# Mutating a nanobody against Torulaspora methylated-DNA--protein-cysteine methyltransferase

A methionine in a surface loop stood out at this site on the Torulaspora methylated-DNA--protein-cysteine methyltransferase, a DNA repair protein. It offered the nanobody a flexible, nonpolar side chain amid several charged ones. Every statement about binding here rests on computed structures and interface scores, with no experimental measurement behind it.

Target sequence: MAEQLRYFVVKGKLTNAFLVVQNKTSRVVYLSLGRDEELQYRQARVDFDKLSAKTKVEYELNEREQDNKDLEAVAENVRKLMDDSAPIMVDYEYIFGTEFQKRVWSELEKVPSGQTVTYTTIAKNLGSPNATRAVGNAIGQNKLALIVPCHRCLPASGSTGGFRWGPVLKRKLVRQERFLKIR

Starting nanobody: EVQLLESGGGLVQAGDSLRLSCAASGRTFDIIIMGWFRQAPGKEREFVAAISWNNGRTYYADSVKGRFTISRDNAKNTVYLQMNSLKPEDTAIYYCAAVPAGYAGGVRSEVVYNYWGQGTQVTVSS

Co-folded model of the target and the binder:
């Protein structure tokens, strides 16, 4: 039948996080960055509608219920991750993505805070050194900001490159993580 | 770096219990997660359970939830996997693994686990 999902916003210093979690497991299935909750909700609706068309699964997005301790814990962990680059893991599940996209995102997961990787290196690690454009497109389709750290992937030139949630935020996230590594 | 040593595997009957141990040694101060994966013959290695080193939060694969319990003893740098109500499909090599600081997600994803033990065989006969 319909998959039951809960959504909520976690406010942070650099930005806010819009989260969608599975009601049954409290696993994060969607995380976007920005300060306009209405826009973030509408974009999530678009993304889940596209997913529904592909999977033939209905997704019901309802606001989280008050006093849900599991979701309060998720929210607090995401806030610490976002604001402090805390060494805290957030439980998640891929529900978006093609097989290739998930391979790209898995390579990104190997890049720890304080380090970066190039698009070319990701393509090489996948055994497809000529696939740099396809890798970039896959990275741009990431639906799990921070958890799958697409902000850690930069062009070989050293420029900021693209980021689904804007290049200014990308630069700030990379700088914050490098600062904490130095310390 | 970090060395992980599993113990406690063996041959048991369906319905029995077994407890696995994993002792960590070396540079253990930056480990944030310890956990267990398993690999059955002819199958890909799969997540079983994990525990946060600092706050004790636990994570379980759906297939073992309610039957397996992960716990830790920080004084001994050791984690335990208590496996109850064992089934023949639990037969596998069980690997201890650990995640260093710097990762935001992927408690269930083997790619963030940088340290691995050599594995211990668990065989469950019917």
């Amino acid at each position: 039948m319909a998959e039951q999902l809960r959504y909520f916003v976690v406010k942070g210093k650099l930005t806010n996080a819009f989260l969608v979690v599975q009601n049954k497991t409290s696993r994060v299935v969607y995380l976007s960055l920005g300060r306009d909750e209405e826009l973030q909700y509408r974009q999530a609706r678009v993304d889940f509608d596209k997913l529904s068309a592909k999977t033939k699964v209905e997704y019901e997005l309802n606001e989280r219920e008050q006093d849900n301790k599991d979701l309060e814990a998720v929210a607090e962990n995401v806030r610490k991750l976002m604001d402090d680059s805390a060494p805290i893991m957030v439980d998640y599940e891929y529900i978006f993505g093609t097989e290739f996209q998930k391979r790209v995102w898995s390579e990104l997961e190997k890049v720890p805070s304080g380090q970066t990787v190039t698009y070319t290196t990701i393509a090489k690690n996948l055994g497809s050194p000529n696939a740099t454009r396809a890798v970039g497109n896959a990275i741009g389709q990431n639906k799990l900001a921070l958890i799958v750290p697409c902000h850690r992937c930069l062009p070989a030139s050293g420029s900021t490159g693209g980021f689904r949630w804007g290049p200014v935020l990308k630069r700030k996230l990379v700088r914050q993580e490098r600062f904490l590594k130095i310390r | 770096e970090v060395q992980l040593l599993e113990s406690g595997g063996g041959l048991v009957q369906a319905g029995d219990s077994l407890r696995l141990s994993c002792a960590a040694s070396g540079r253990t101060f930056d480990i944030i997660i310890m956990g267990w994966f398993r690999q059955a013959p002819g199958k890909e290695r799969e997540f079983v359970a994990a525990i946060s080193w600092n706050n004790g939060r636990t994570y379980y694969a759906d297939s073992v939830k309610g039957r397996f319990t992960i716990s830790r003893d920080n004084a001994k740098n050791t984690v335990y996997l208590q496996m109850n109500s064992l089934k023949p499909e639990d037969t596998a090599i069980y690997y201890c693994a650990a995640v260093p600081a710097g990762y935001a997600g992927g408690v269930r994803s083997e790619v963030v686990y940088n340290y691995w033990g050599q594995g211990t065989q668990v065989t469950v006969s019917s």

Numbering is sequential along each chain and follows no antibody scheme.

That methionine, target M89, lay against I32 and I33 of the binder's CDR1. Target D91 was met by binder Y59, V107 and R108, and target R27 formed a salt bridge with binder framework residue D62. CDR3 also reached target L81, V90 and the stretch from E109 to S113. Each variant was made from the working design, meaning the best so far, and compared with it.

## G102L

G102L scored below the starting design. Binder G102, in CDR3, had made a backbone-to-backbone hydrogen bond with target S113, and the leucine variant could not be placed reliably. Leucine has the backbone groups needed for the same bond, so that contact alone did not explain the drop.

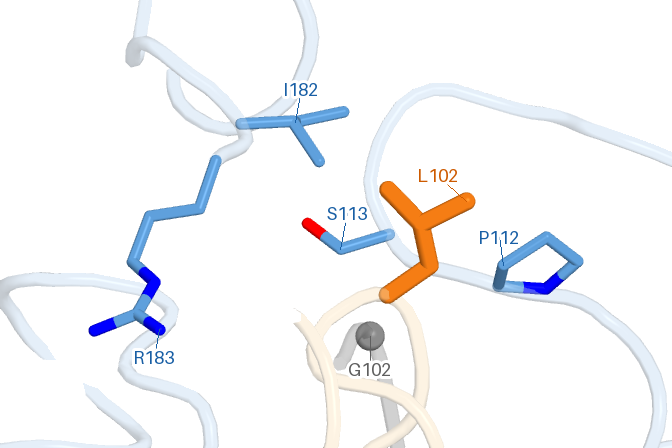
G102L beside target P112, S113, I182 and R183, with the old side chain gray, the new one orange and target residues blue. Here and below, any dashes link polar atoms that lie close in one sampled model; the text follows the consensus of the predictions, so the two can differ.

## Y59W+G102E+V112A

Predicted affinity decreased sharply with Y59W+G102E+V112A. Binder Y59 in CDR2 had rested on target D91, while in CDR3, G102 had bonded to target S113 and V112 had leaned on target E109. The variant enlarged a ring, added a charge and trimmed a nonpolar side chain all at once. No dependable binding mode emerged, and no single mutation could be blamed.

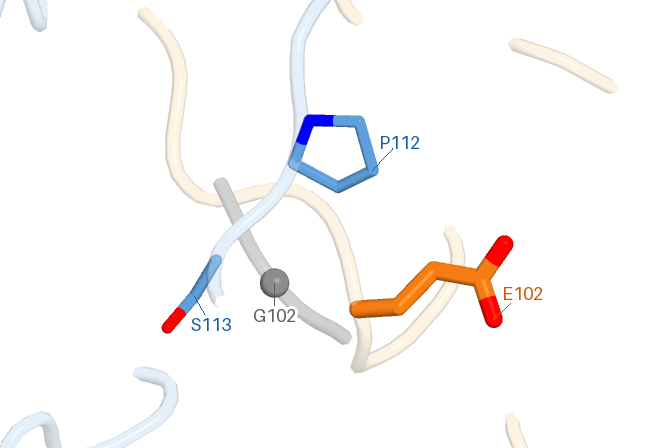
G102E, overlaid on the earlier design's pose, near target P112 and S113.

## R57N+R108Y

The R57N+R108Y variant was far inferior by the score. Binder R57 in CDR2 had only grazed target A73, but R108 in CDR3 had formed a salt bridge with target D91 while lying against the like-charged target R27. Tyrosine would remove both the repulsion and the salt bridge. Losing the bridge was a plausible cost, although the variant's placement was uncertain and neither mutation was tested alone.

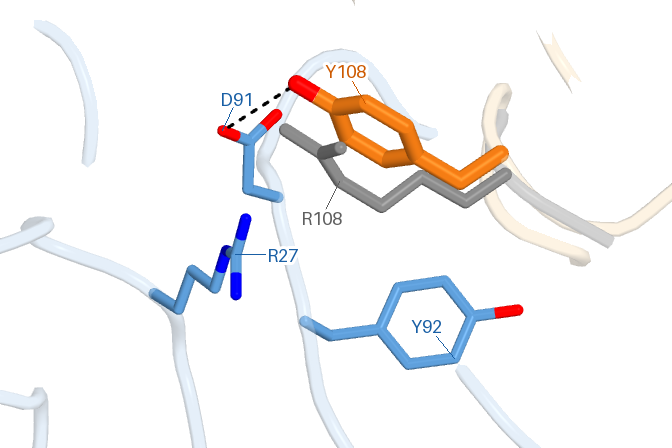
R108Y with target R27, D91 and Y92.

## I32L+G105T+V107A

With I32L+G105T+V107A, the nanobody was predicted to bind much worse, and the starting sequence remained the working design. Binder I32 had covered target P87 and M89. In CDR3, V107 had touched target D91, and G105 had skimmed target M89, V90, Y92 and I147. Threonine may have crowded that spot, or the other mutations may have loosened the packing, but the modelled complex was too uncertain to tell.

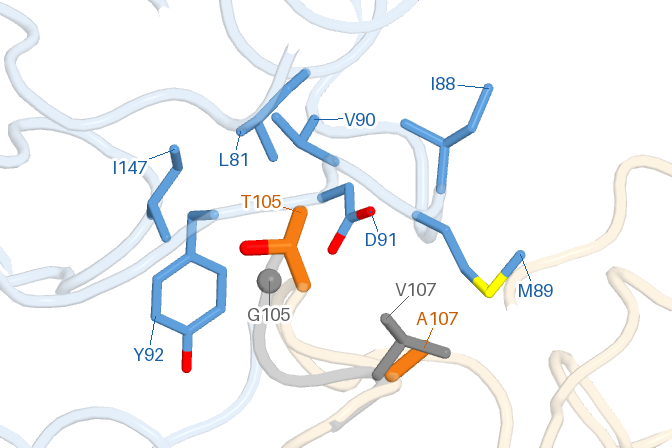
G105T and V107A among target M89, V90, D91, Y92 and I147.

## G102L+Y103K+V107P

G102L+Y103K+V107P scored above the starting sequence and became the working design. Binder L102 kept the backbone bond to target S113 and added side-chain contact with it. Binder Y103 had spread over target E109, K110 and P112, whereas K103 hydrogen-bonded to the backbone of target K110. Binder P107 sat on target D91 as valine had.

Neighbouring CDR3 contacts shifted too. Binder A104 lost its contact with target L81 and its backbone bond to V90, and met target P149 instead. Binder G105 gained a backbone bond to target I147, and binder V111 reached target S106. Proline restricts the backbone and may have favored this arrangement, but its contribution was not isolated. Since G102L alone had scored lower, the effect of leucine appeared to depend on its neighbours or to be outweighed by them.

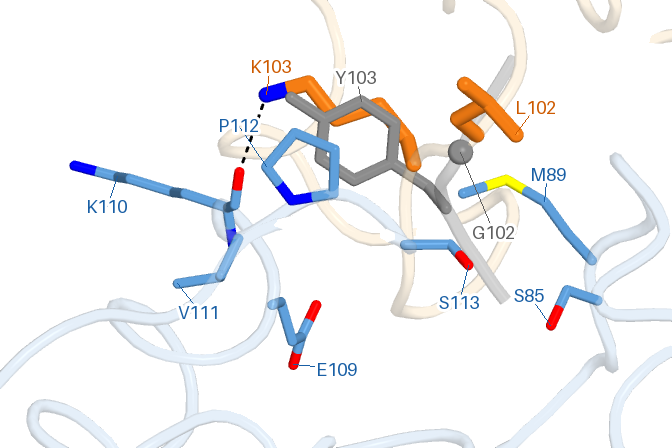
Y103K and G102L beside target E109, K110, P112 and S113.

## G106A

G106A brought a large decrease in predicted affinity. This CDR3 glycine had lightly brushed target M89, V90, Y92 and E109, and with alanine the nanobody had no well-defined position. Perhaps even a methyl group did not fit, or the loop needed backbone angles that only glycine adopts easily.

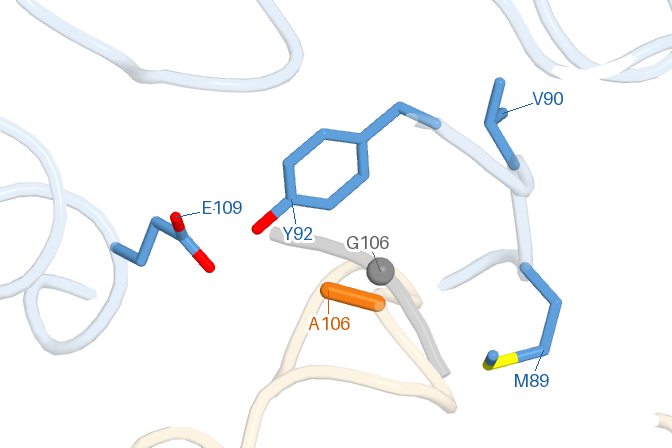
G106A with target M89, V90, Y92 and E109.

## S109H

S109H scored far below the working design. Binder S109 in CDR3 had hydrogen-bonded to E109 on a target helix, and no trustworthy complex was obtained with histidine. Histidine can also donate a hydrogen bond, but its ring probably could not do so from the space that suited a small hydroxyl.

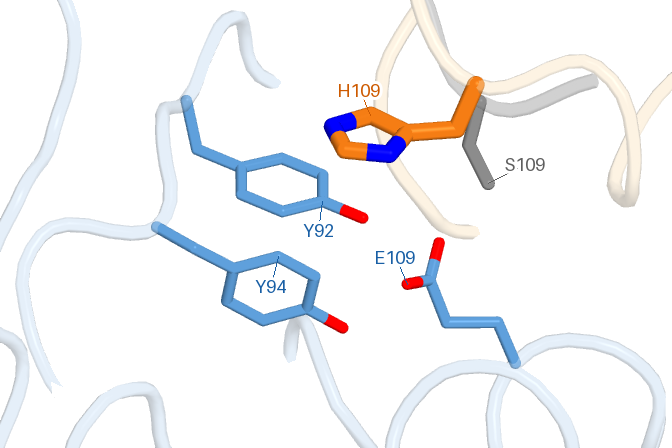
Binder S109H near target Y92, Y94 and E109.

## V112Y

The V112Y variant was predicted to bind far worse. Binder V112 in CDR3 had nestled against both target M89 and E109. The variant could not be positioned with confidence, which suggested that a long aromatic side chain overfilled a space suited to compact valine.

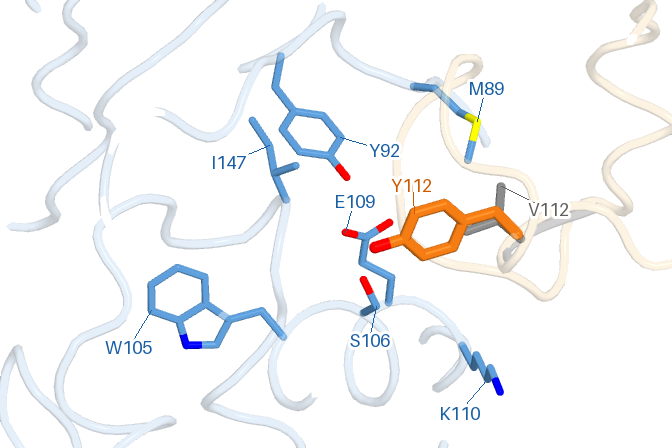
V112Y, overlaid on the earlier pose, with target M89, Y92, W105 and E109.

## G105E

G105E was markedly inferior by the score. Binder G105 had approached target I147 closely enough for their backbones to hydrogen-bond, and glutamate left the binding mode unresolved. A long, charged side chain would probably be hard to accommodate there, particularly with the acidic target E109 in the vicinity.

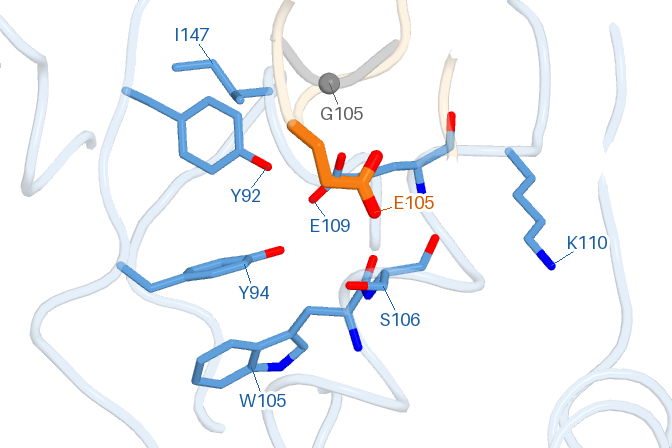
G105E, overlaid on the earlier pose, among target Y92, W105, E109 and I147.

## G105D

Predicted affinity also decreased steeply with G105D. The backbone bond from binder G105 to target I147 again gave way to an uncertain placement. Shortening the acid did not rescue it, so the obstacle could have been the negative charge or simply the presence of a side chain.

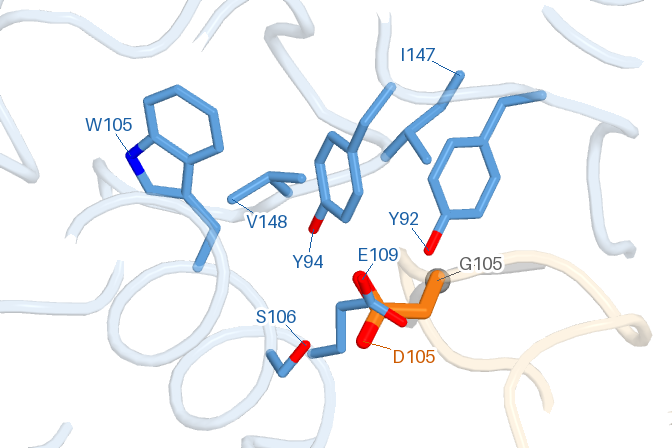
G105D, overlaid on the earlier pose, among target Y92, W105, E109 and I147.

## Y59G

Y59G scored far below the working design. The ring of binder Y59 had lain against target D91, and without it no convincing complex formed. The loss of that broad contact surface was a likely cause, though glycine may also have made CDR2 more flexible.

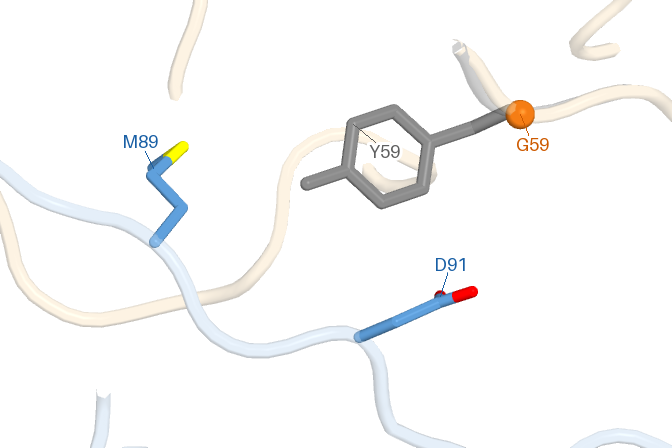
Y59G, overlaid on the earlier pose, beside target M89 and D91.

## A104T

Predicted affinity increased with A104T, and the mutation was carried forward. Binder A104 had touched target E109 and P149, whereas T104 lay against target L81 and hydrogen-bonded to target R152. Threonine carries both a methyl and a hydroxyl, which seemed to suit a spot bordered by a leucine and an arginine.

Nearby, binder G105 gained a backbone bond to target V90. Binder K103 exchanged its hydrogen bond to the backbone of target K110 for packing against that residue.

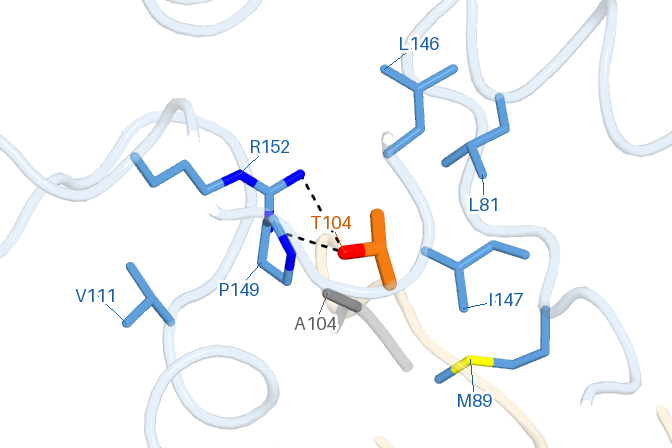
A104T with target L81, I147, P149 and R152.

## T104D

T104D was predicted to bind much worse than the new working design. Binder T104 had engaged target L81 and R152, but the aspartate variant had no reliable placement. Although an acid might have been expected to pair with the arginine, the cost of stripping water from a carboxylate beside leucine probably outweighed any attraction.

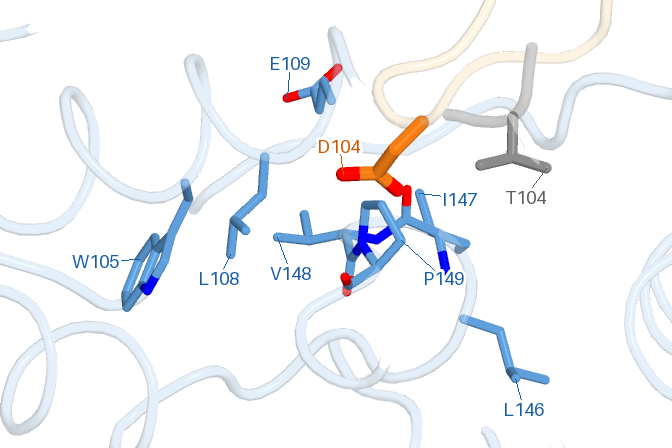
T104D, overlaid on the earlier pose, near target E109, L146, I147 and P149.

## I33W+S109N

I33W+S109N was inferior by the score and was not kept. Binder W33 in CDR1 contacted target M89, as isoleucine had. Binder N109 preserved serine's hydrogen bond to target E109, packed against that residue and also bonded to target S106. The added contacts did not explain the decline, and the effects of the two larger side chains could not be separated.

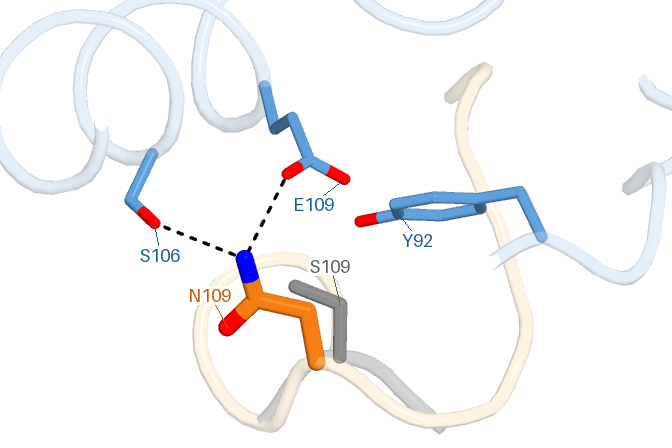
Binder S109N with target Y92, S106 and E109.

## V99M

With V99M, predicted affinity decreased greatly. Binder V99, near the start of CDR3, had pressed against target M89, and the variant's position on the target was poorly defined. Methionine is also nonpolar, so the loss more likely reflected its greater length or its lack of valine's branched shape.

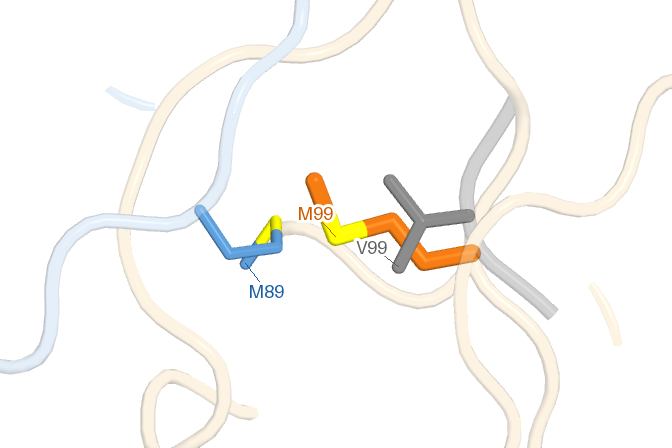
V99M beside target M89.

## I33M

I33M was superior by the score and joined the working design. Binder residue 33 lay against target M89 both before and after, so no new contact accounted for the gain. The flexible, polarizable side chain may have fitted the target methionine more closely. Set beside V99M, this suggested that the value of a methionine depended on where it approached from.

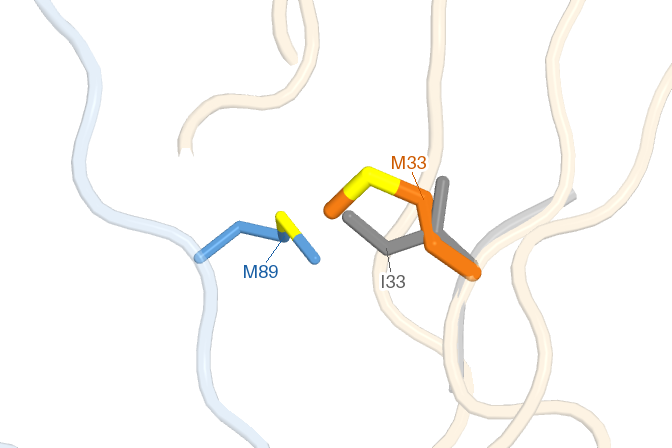
I33M beside target M89.

## S52N+R57S

S52N+R57S was predicted to bind better, and both CDR2 mutations were kept. Binder residue 52 had no persistent target contact as either serine or asparagine. Binder R57 had grazed target D70, A73 and N77, while S57 made no lasting contact. Elsewhere, binder G105 lost its backbone bond to target I147. These changes did not explain the improvement, and neither mutation could be credited alone.

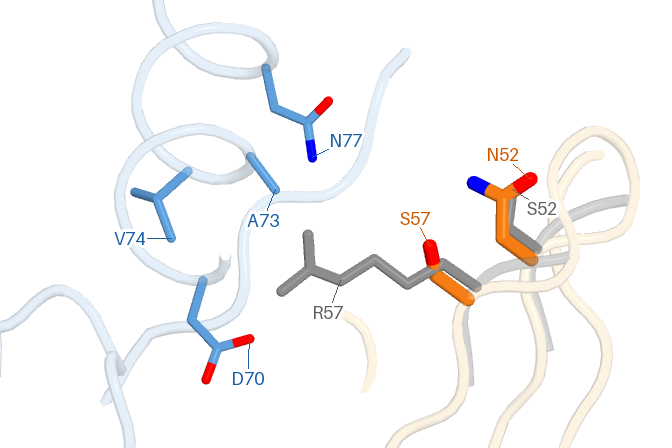
R57S and S52N with target D70, A73, V74 and N77.

## I33M+S52N+R57S+G102L+Y103K+A104T+V107P

The best design overall carried these seven mutations. It scored far above the starting nanobody, and its interface was predicted with confidence.

Final sequence: EVQLLESGGGLVQAGDSLRLSCAASGRTFDIIMMGWFRQAPGKEREFVAAINWNNGSTYYADSVKGRFTISRDNAKNTVYLQMNSLKPEDTAIYYCAAVPALKTGGPRSEVVYNYWGQGTQVTVSS

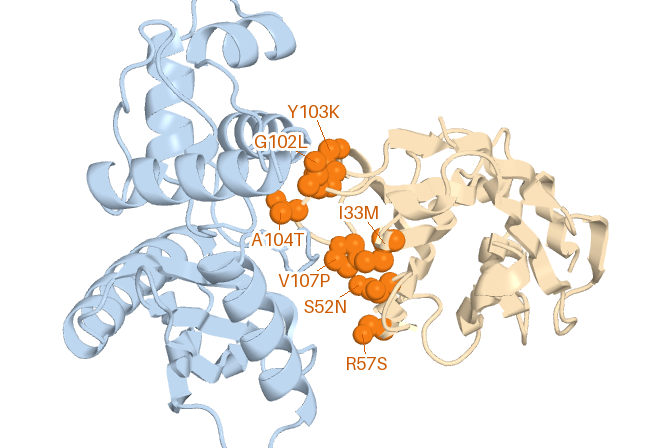
The whole final complex, with the target pale blue, the binder pale orange and side chains that differ from the start as orange spheres.

## What the predictions favored

Around target P87 and M89, the predictions favored nonpolar side chains of moderate size: isoleucine at binder position 32, methionine at 33, and valine at 99 and 112. At target D91 they favored the ring of binder Y59, packing from P107 and a salt bridge from R108, with binder D62 pairing with target R27.

CDR3 carried most of the interface. Binder L102 and G105 made backbone bonds to target S113 and V90 respectively, while binder K103 and V111 lay against target K110. The evidence supported binder L102, K103 and P107 only as a set. Small hydroxyl side chains suited binder position 104, between target L81 and R152, and position 109, facing target E109.

The mutations to avoid in the binder, by these predictions, were those that replaced glycine at 105 or 106, put an acid at 104, added bulk at 99, 109 or 112, or removed the ring at 59. Giving up the salt bridge from binder R108 also looked unfavorable, although that was tested only alongside another mutation.